A histidine at the end of a target strand was the most distinctive residue of this site, held between the heavy chain (HC) and light chain (LC) of an antibody Fv. The target was a bacterial protein of the PD-(D/E)XK nuclease superfamily, possibly a single domain of it. The structures and binding effects described here, however plausible, were computed and not measured.

Target sequence: MEDATSHGRIDMAVLHAGRVFLFEFKVVDRQATGQALRQIKDRGYADKYRARGEPIHLVGIEFGRAERNVVGFEVETLGG

Starting design: VH: EVQLVESGGGLVQPGGSLRLSCAASGFTLSIYGMNWVRQAPGKGLEWVSWIFGNIEPPYYADSVKGRFTISRDNAKNSLSLQMNSLRDEDTAVYYCARDAGFGEVSGMDVWGQGTTVTVSS VL: DIQMTQSPSSVSASVGDRVTITCRASQGIDKYLAWYQQKPGKAPKFLIYADDDLESGVPSRFSGSGSGTDFTLTISSLQPEDFATYYCLQTHDLPLTFGGGTKVEIK

Numbering is sequential along each chain, and residues without an HC or LC label are the target's. The histidine, H16, touched HC W50, HC D99, HC S106 and LC T91. Beside it, L15, A17 and G18 made backbone hydrogen bonds with the binder, while the first two HC loops covered a largely hydrophobic sheet surface. Each trial modified the best design so far, called the reference, which was initially the starting design.

## Trial 1: HC 31

Relative to the reference, I to F at HC position 31 gave a roughly equivalent predicted binder. The ring kept isoleucine's packing against V70 and F73 but lost I61. Elsewhere, HC W50 and HC I55 gained contacts while HC T28 and HC F52 lost some, perhaps an even trade. The change was not kept.

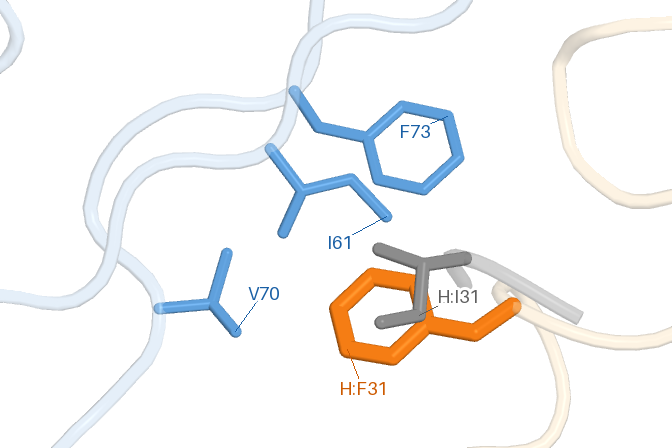
I to F at HC position 31, with the old side chain gray, the new one orange, and target I61, V70 and F73 blue. Dashes in these pictures mark polar contacts in a single prediction; the description keeps to bonds found in a majority of the models.

## Trial 2: HC 52 and LC 92

When F to Y at HC position 52 and H to I at LC position 92 were applied, predicted binding weakened greatly. HC F52 had rested against F21 and F73, and LC H92 had bonded to G18 backbone to backbone. The variant could not be placed reliably. A hydroxyl may be costly among those rings, but neither change was tested alone.

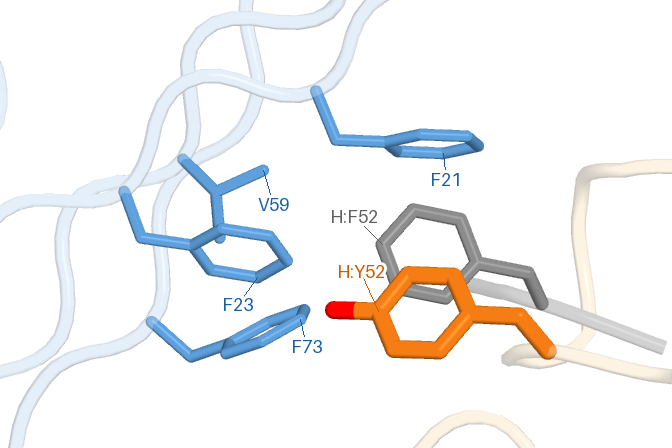
F to Y at HC position 52, with target F21, F23, V59 and F73.

## Trial 3: HC 50 and LC 32

Following W to F at HC position 50 and Y to N at LC position 32, the modelled complex showed severely impaired binding and no dependable geometry. The tryptophan had spanned H16, R19 and F21, and the tyrosine had lain against L15. A smaller ring might not cover that span, though the pairing left the cause open.

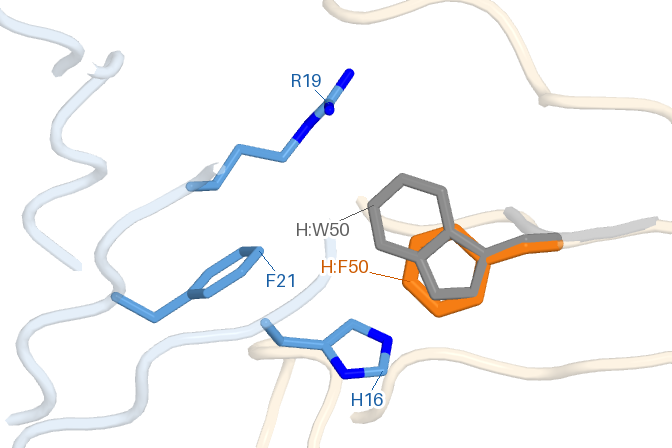
W to F at HC position 50, overlaid on the earlier pose, with target H16, R19 and F21.

## Trial 4: HC 31 and HC 104

I to Y at HC position 31 with E to Y at HC position 104 made for a far worse predicted binder. The isoleucine had contacted I61, V70 and F73, and the glutamate L15 and Y49. Where the tyrosines would settle was uncertain, and either could have been responsible.

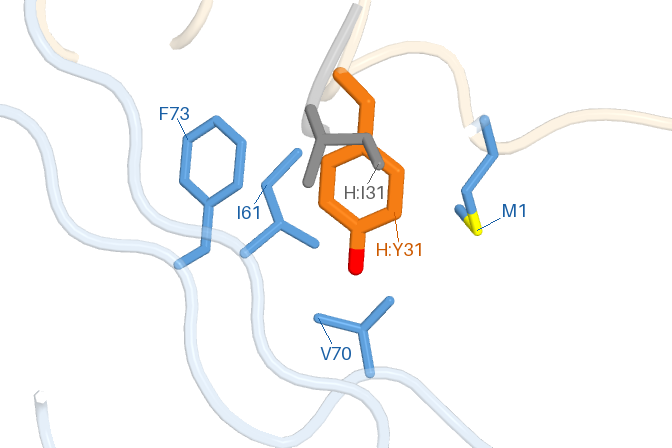
I to Y at HC position 31, with target M1, I61, V70 and F73.

## Trial 5: HC 104

Carrying E to L at HC position 104, the binder was expected to attach far less firmly. This glutamate in the third HC loop had packed against L15, paired with its backbone and hydrogen-bonded to Y49. No trustworthy pose emerged. Leucine can offer the same backbone but no side-chain hydrogen bond, which suggests that the polar tip mattered.

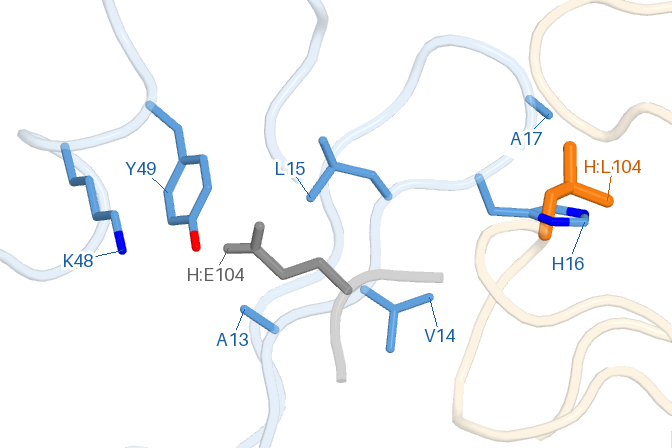
E to L at HC position 104, overlaid on the earlier pose, with target residues including L15, K48 and Y49.

## Trial 6: HC 31

Compared with the reference, N in place of I at HC position 31 gave a much poorer predicted binder, with no settled placement. Isoleucine had covered I61, V70 and F73. Since phenylalanine was tolerated, the likely problem was a small polar amide facing a hydrophobic patch.

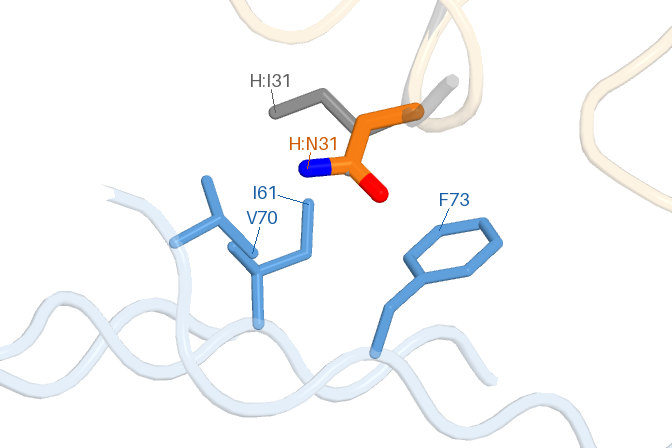
I to N at HC position 31, overlaid on the earlier pose, with target I61, V70 and F73.

## Trial 7: LC 94

When L to R at LC position 94 was applied, computed binding weakened sharply. Leucine had sat against A17 in the target loop following H16. The arginine's contacts could not be established, but a long cation near R19 may have been both crowded and repelled.

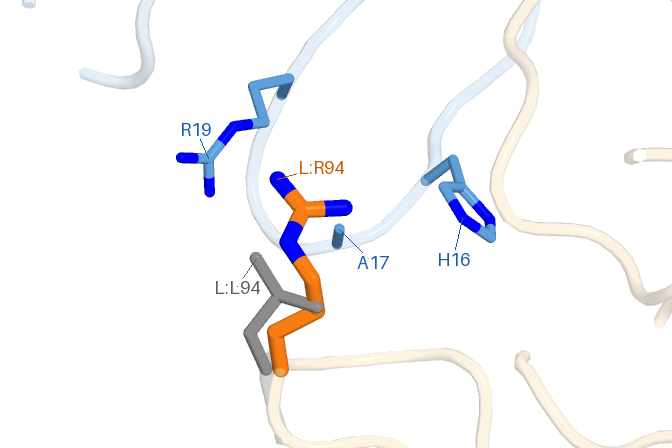
L to R at LC position 94, overlaid on the earlier pose, with target H16, A17 and R19.

## Trial 8: LC 32

Following Y to W at LC position 32, predicted binding was greatly impaired. The tyrosine, in the first LC loop, had leaned on L15. The larger indole may not have fitted there, although the model was too uncertain to show a clash.

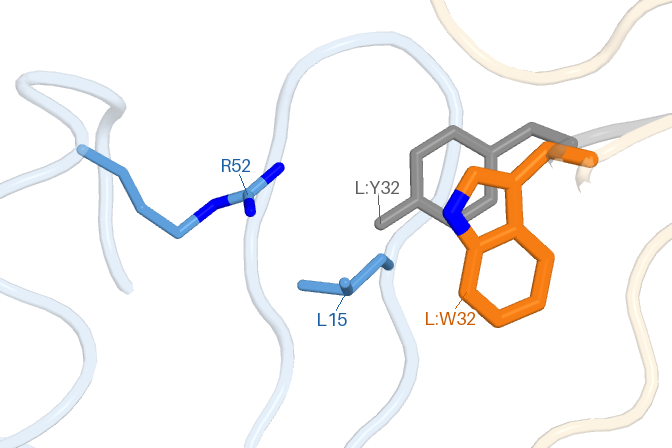
Y to W at LC position 32, with target L15 and R52.

## Trial 9: HC 56

E to A at HC position 56 made for a far worse binder in the prediction. From the second HC loop, glutamate had formed a salt bridge with R19 and a hydrogen bond with H57. Alanine can make neither, which plausibly explains why the variant found no convincing pose.

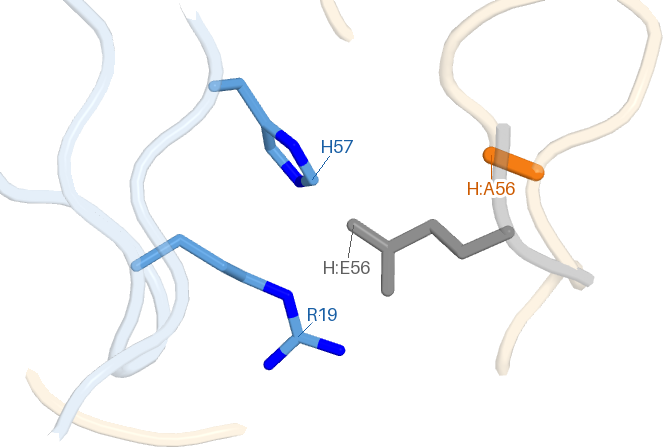
E to A at HC position 56, overlaid on the earlier pose, with target R19 and H57.

## Trial 10: HC 59 and LC 93

With Y to L at HC position 59 and D to Y at LC position 93, the binder was expected to hold much less firmly. HC Y59 had only grazed R19, as LC D93 had A17 and G18. The new arrangement was unresolved, and such faint contacts did not explain the loss.

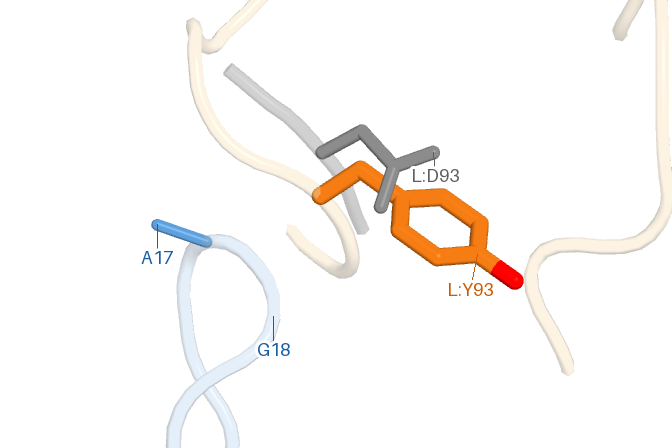
D to Y at LC position 93, overlaid on the earlier pose, with target A17 and G18.

## Trial 11: HC 56 and HC 106

Relative to the reference, E to P at HC position 56 and S to T at HC position 106 gave a poorer predicted binder, of uncertain placement. The glutamate had engaged R19 and H57, while the serine had hydrogen-bonded to H16 and the L15 backbone. Losing the carboxylate again was a plausible cause, but threonine's share was unknown.

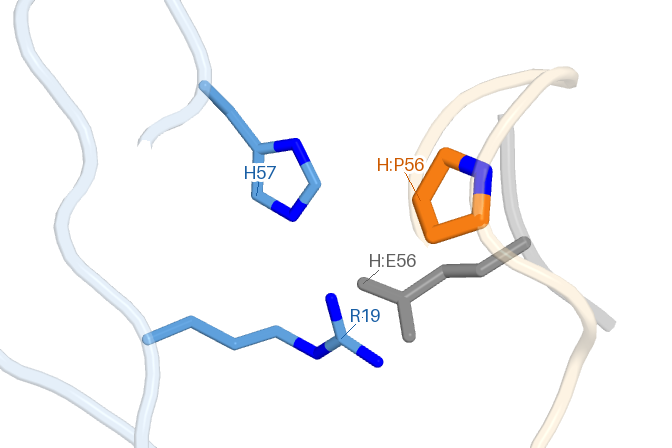
E to P at HC position 56, with target R19 and H57.

## Trial 12: LC 32

When Y to A at LC position 32 was applied, predicted binding stayed about the same. The packing against L15 disappeared, and alanine made no lasting contact in its place. Apparently this position tolerated losing its ring better than gaining a larger one. The starting design remained the reference.

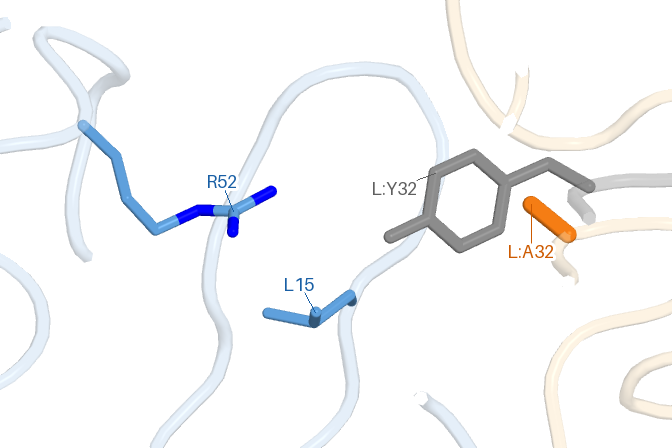
Y to A at LC position 32, with target L15 and R52.

## Trial 13: HC 101

Following G to I at HC position 101, the modelled complex showed improved binding. Glycine, in the third HC loop, had merely brushed M12 and V14. Isoleucine reached F23, and neighbouring HC F102 now packed against M12. The side chain probably filled vacant space over the hydrophobic sheet. This variant became the reference.

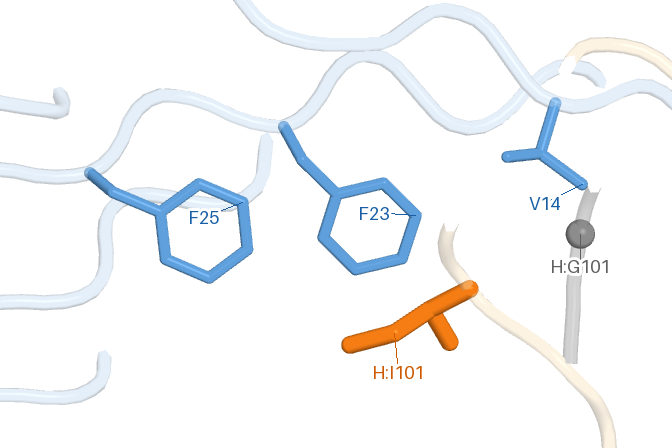
G to I at HC position 101, the old binder overlaid on the new pose, with target V14, F23 and F25.

## Trial 14: HC 55

I to V at HC position 55 made for a better predicted binder and was carried forward. Isoleucine had touched H57 and V75, whereas valine retained only V75. The contacts did not explain the gain, though a shorter branched side chain may have sat more easily against the sheet.

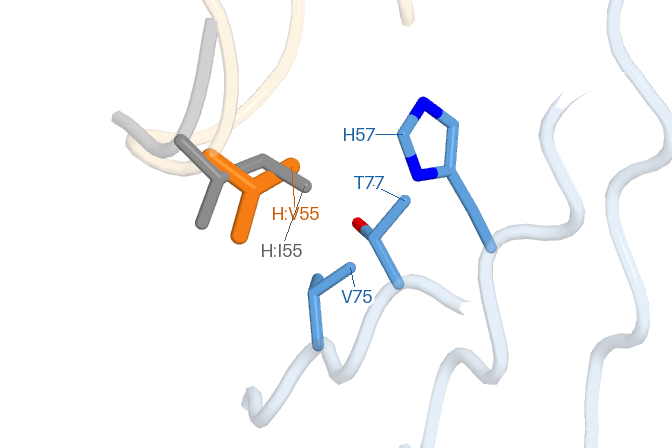
I to V at HC position 55, with target H57, V75 and T77.

## Trial 15: HC 31 and LC 96

Carrying I to P at HC position 31 and L to I at LC position 96, the binder was expected to attach far less firmly. Proline kept I61 and F73 but lost V70, and LC I96 lacked leucine's steady contact with A17. Packing thinned in separate regions, so either change could have contributed. Neither was kept.

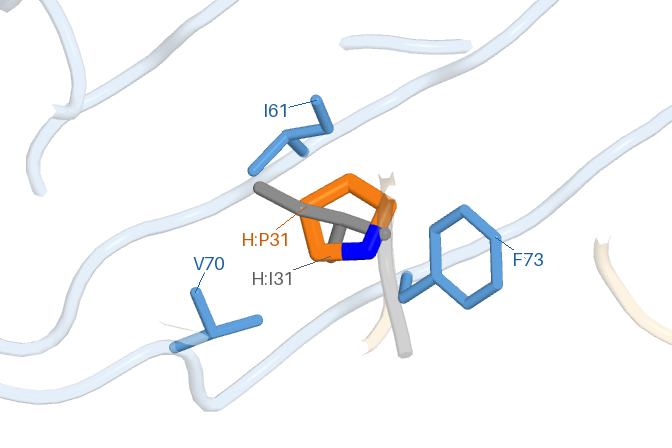
I to P at HC position 31, with target I61, V70 and F73.

## Trial 16: HC 31 and LC 93

Against the reference, I to N at HC position 31 and D to L at LC position 93 gave a much poorer predicted binder. Asparagine kept F73 but lost I61 and V70, while leucine, like aspartate, only skimmed A17 and G18. The binder shifted, gaining contacts at H16, A17 and H57, but HC T28 left N69 and V70, and HC F52 left F73. This was consistent with the result for asparagine alone.

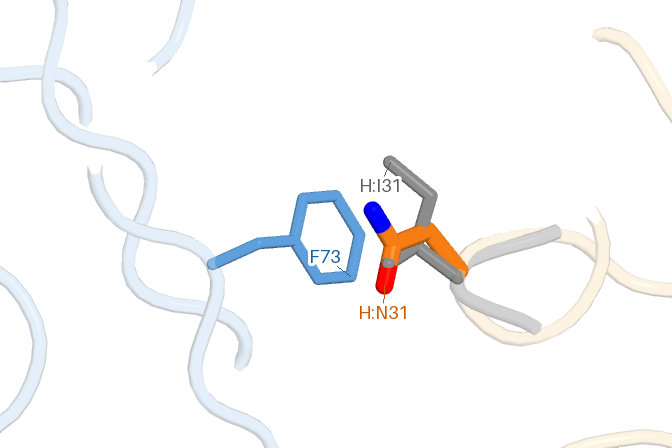
I to N at HC position 31, the old binder overlaid on the new pose, with target F73.

## Trial 17: HC 102 and LC 32

When F to R at HC position 102 and Y to F at LC position 32 were applied, computed binding strengthened. Arginine scarcely reached M12, where phenylalanine had packed. LC F32 stayed against L15 but lacked the hydrogen bond that tyrosine made to R52 in the reference. These losses did not explain the improvement, and neither change could be credited alone. Both entered the reference.

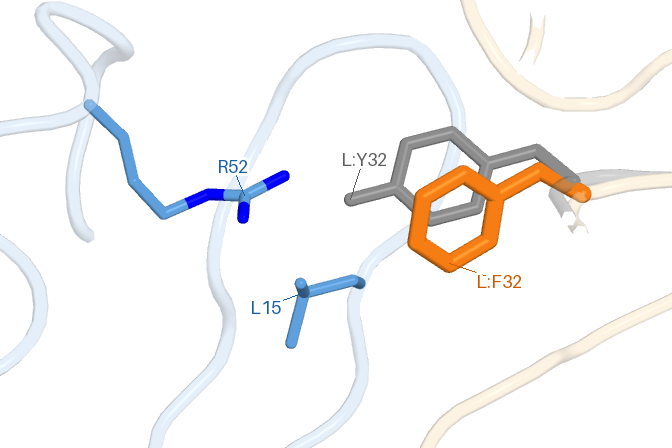
Y to F at LC position 32, with target L15 and R52.

## Trial 18: HC 101

Following I to M at HC position 101, predicted binding was impaired. Methionine kept the contact with F23 and added F21, so wider reach was not enough. The stiffer, branched isoleucine may have fitted at less cost in flexibility, and it was retained.

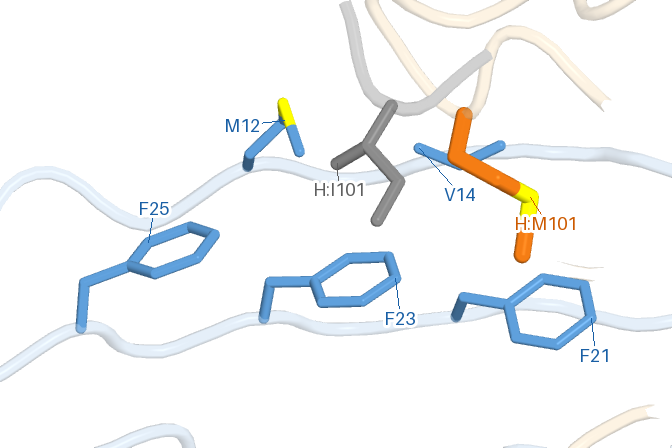
I to M at HC position 101, with target M12, V14, F21, F23 and F25.

## The design and the site

The best design came from trial 17 and was predicted to bind far better than the start, with a confidently modelled interface. It carried I to V at HC position 55, G to I at HC position 101, F to R at HC position 102 and Y to F at LC position 32.

Final design: VH: EVQLVESGGGLVQPGGSLRLSCAASGFTLSIYGMNWVRQAPGKGLEWVSWIFGNVEPPYYADSVKGRFTISRDNAKNSLSLQMNSLRDEDTAVYYCARDAIRGEVSGMDVWGQGTTVTVSS VL: DIQMTQSPSSVSASVGDRVTITCRASQGIDKFLAWYQQKPGKAPKFLIYADDDLESGVPSRFSGSGSGTDFTLTISSLQPEDFATYYCLQTHDLPLTFGGGTKVEIK

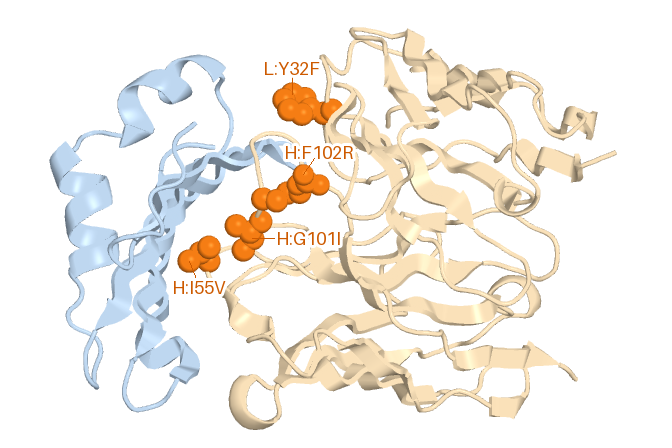
The final complex, with the target pale blue, the binder pale orange and side chains that differ from the start as orange spheres.

The predictions favored a binder that grips the segment from L15 to G18 while covering the adjacent sheet. HC D99, HC S106 and LC T91 surrounded H16, and HC E104, LC T91 and LC H92 supplied backbone hydrogen bonds. Glutamate was preferred at HC 104 and at HC 56, the latter facing R19 and H57.

On the sheet, they favored hydrophobic side chains of fitting size: isoleucine or phenylalanine at HC 31 against F73, valine at HC 55 against V75, and isoleucine at HC 101 against F23. HC W50 and HC F52 over F21, and LC L96 beside A17, seem worth keeping, although they were changed only in pairs. The value of arginine at HC 102 alone remained unknown.

The predictions argued against asparagine at HC 31, methionine at HC 101, tryptophan at LC 32, arginine in place of leucine at LC 94, and nonpolar replacements for either glutamate.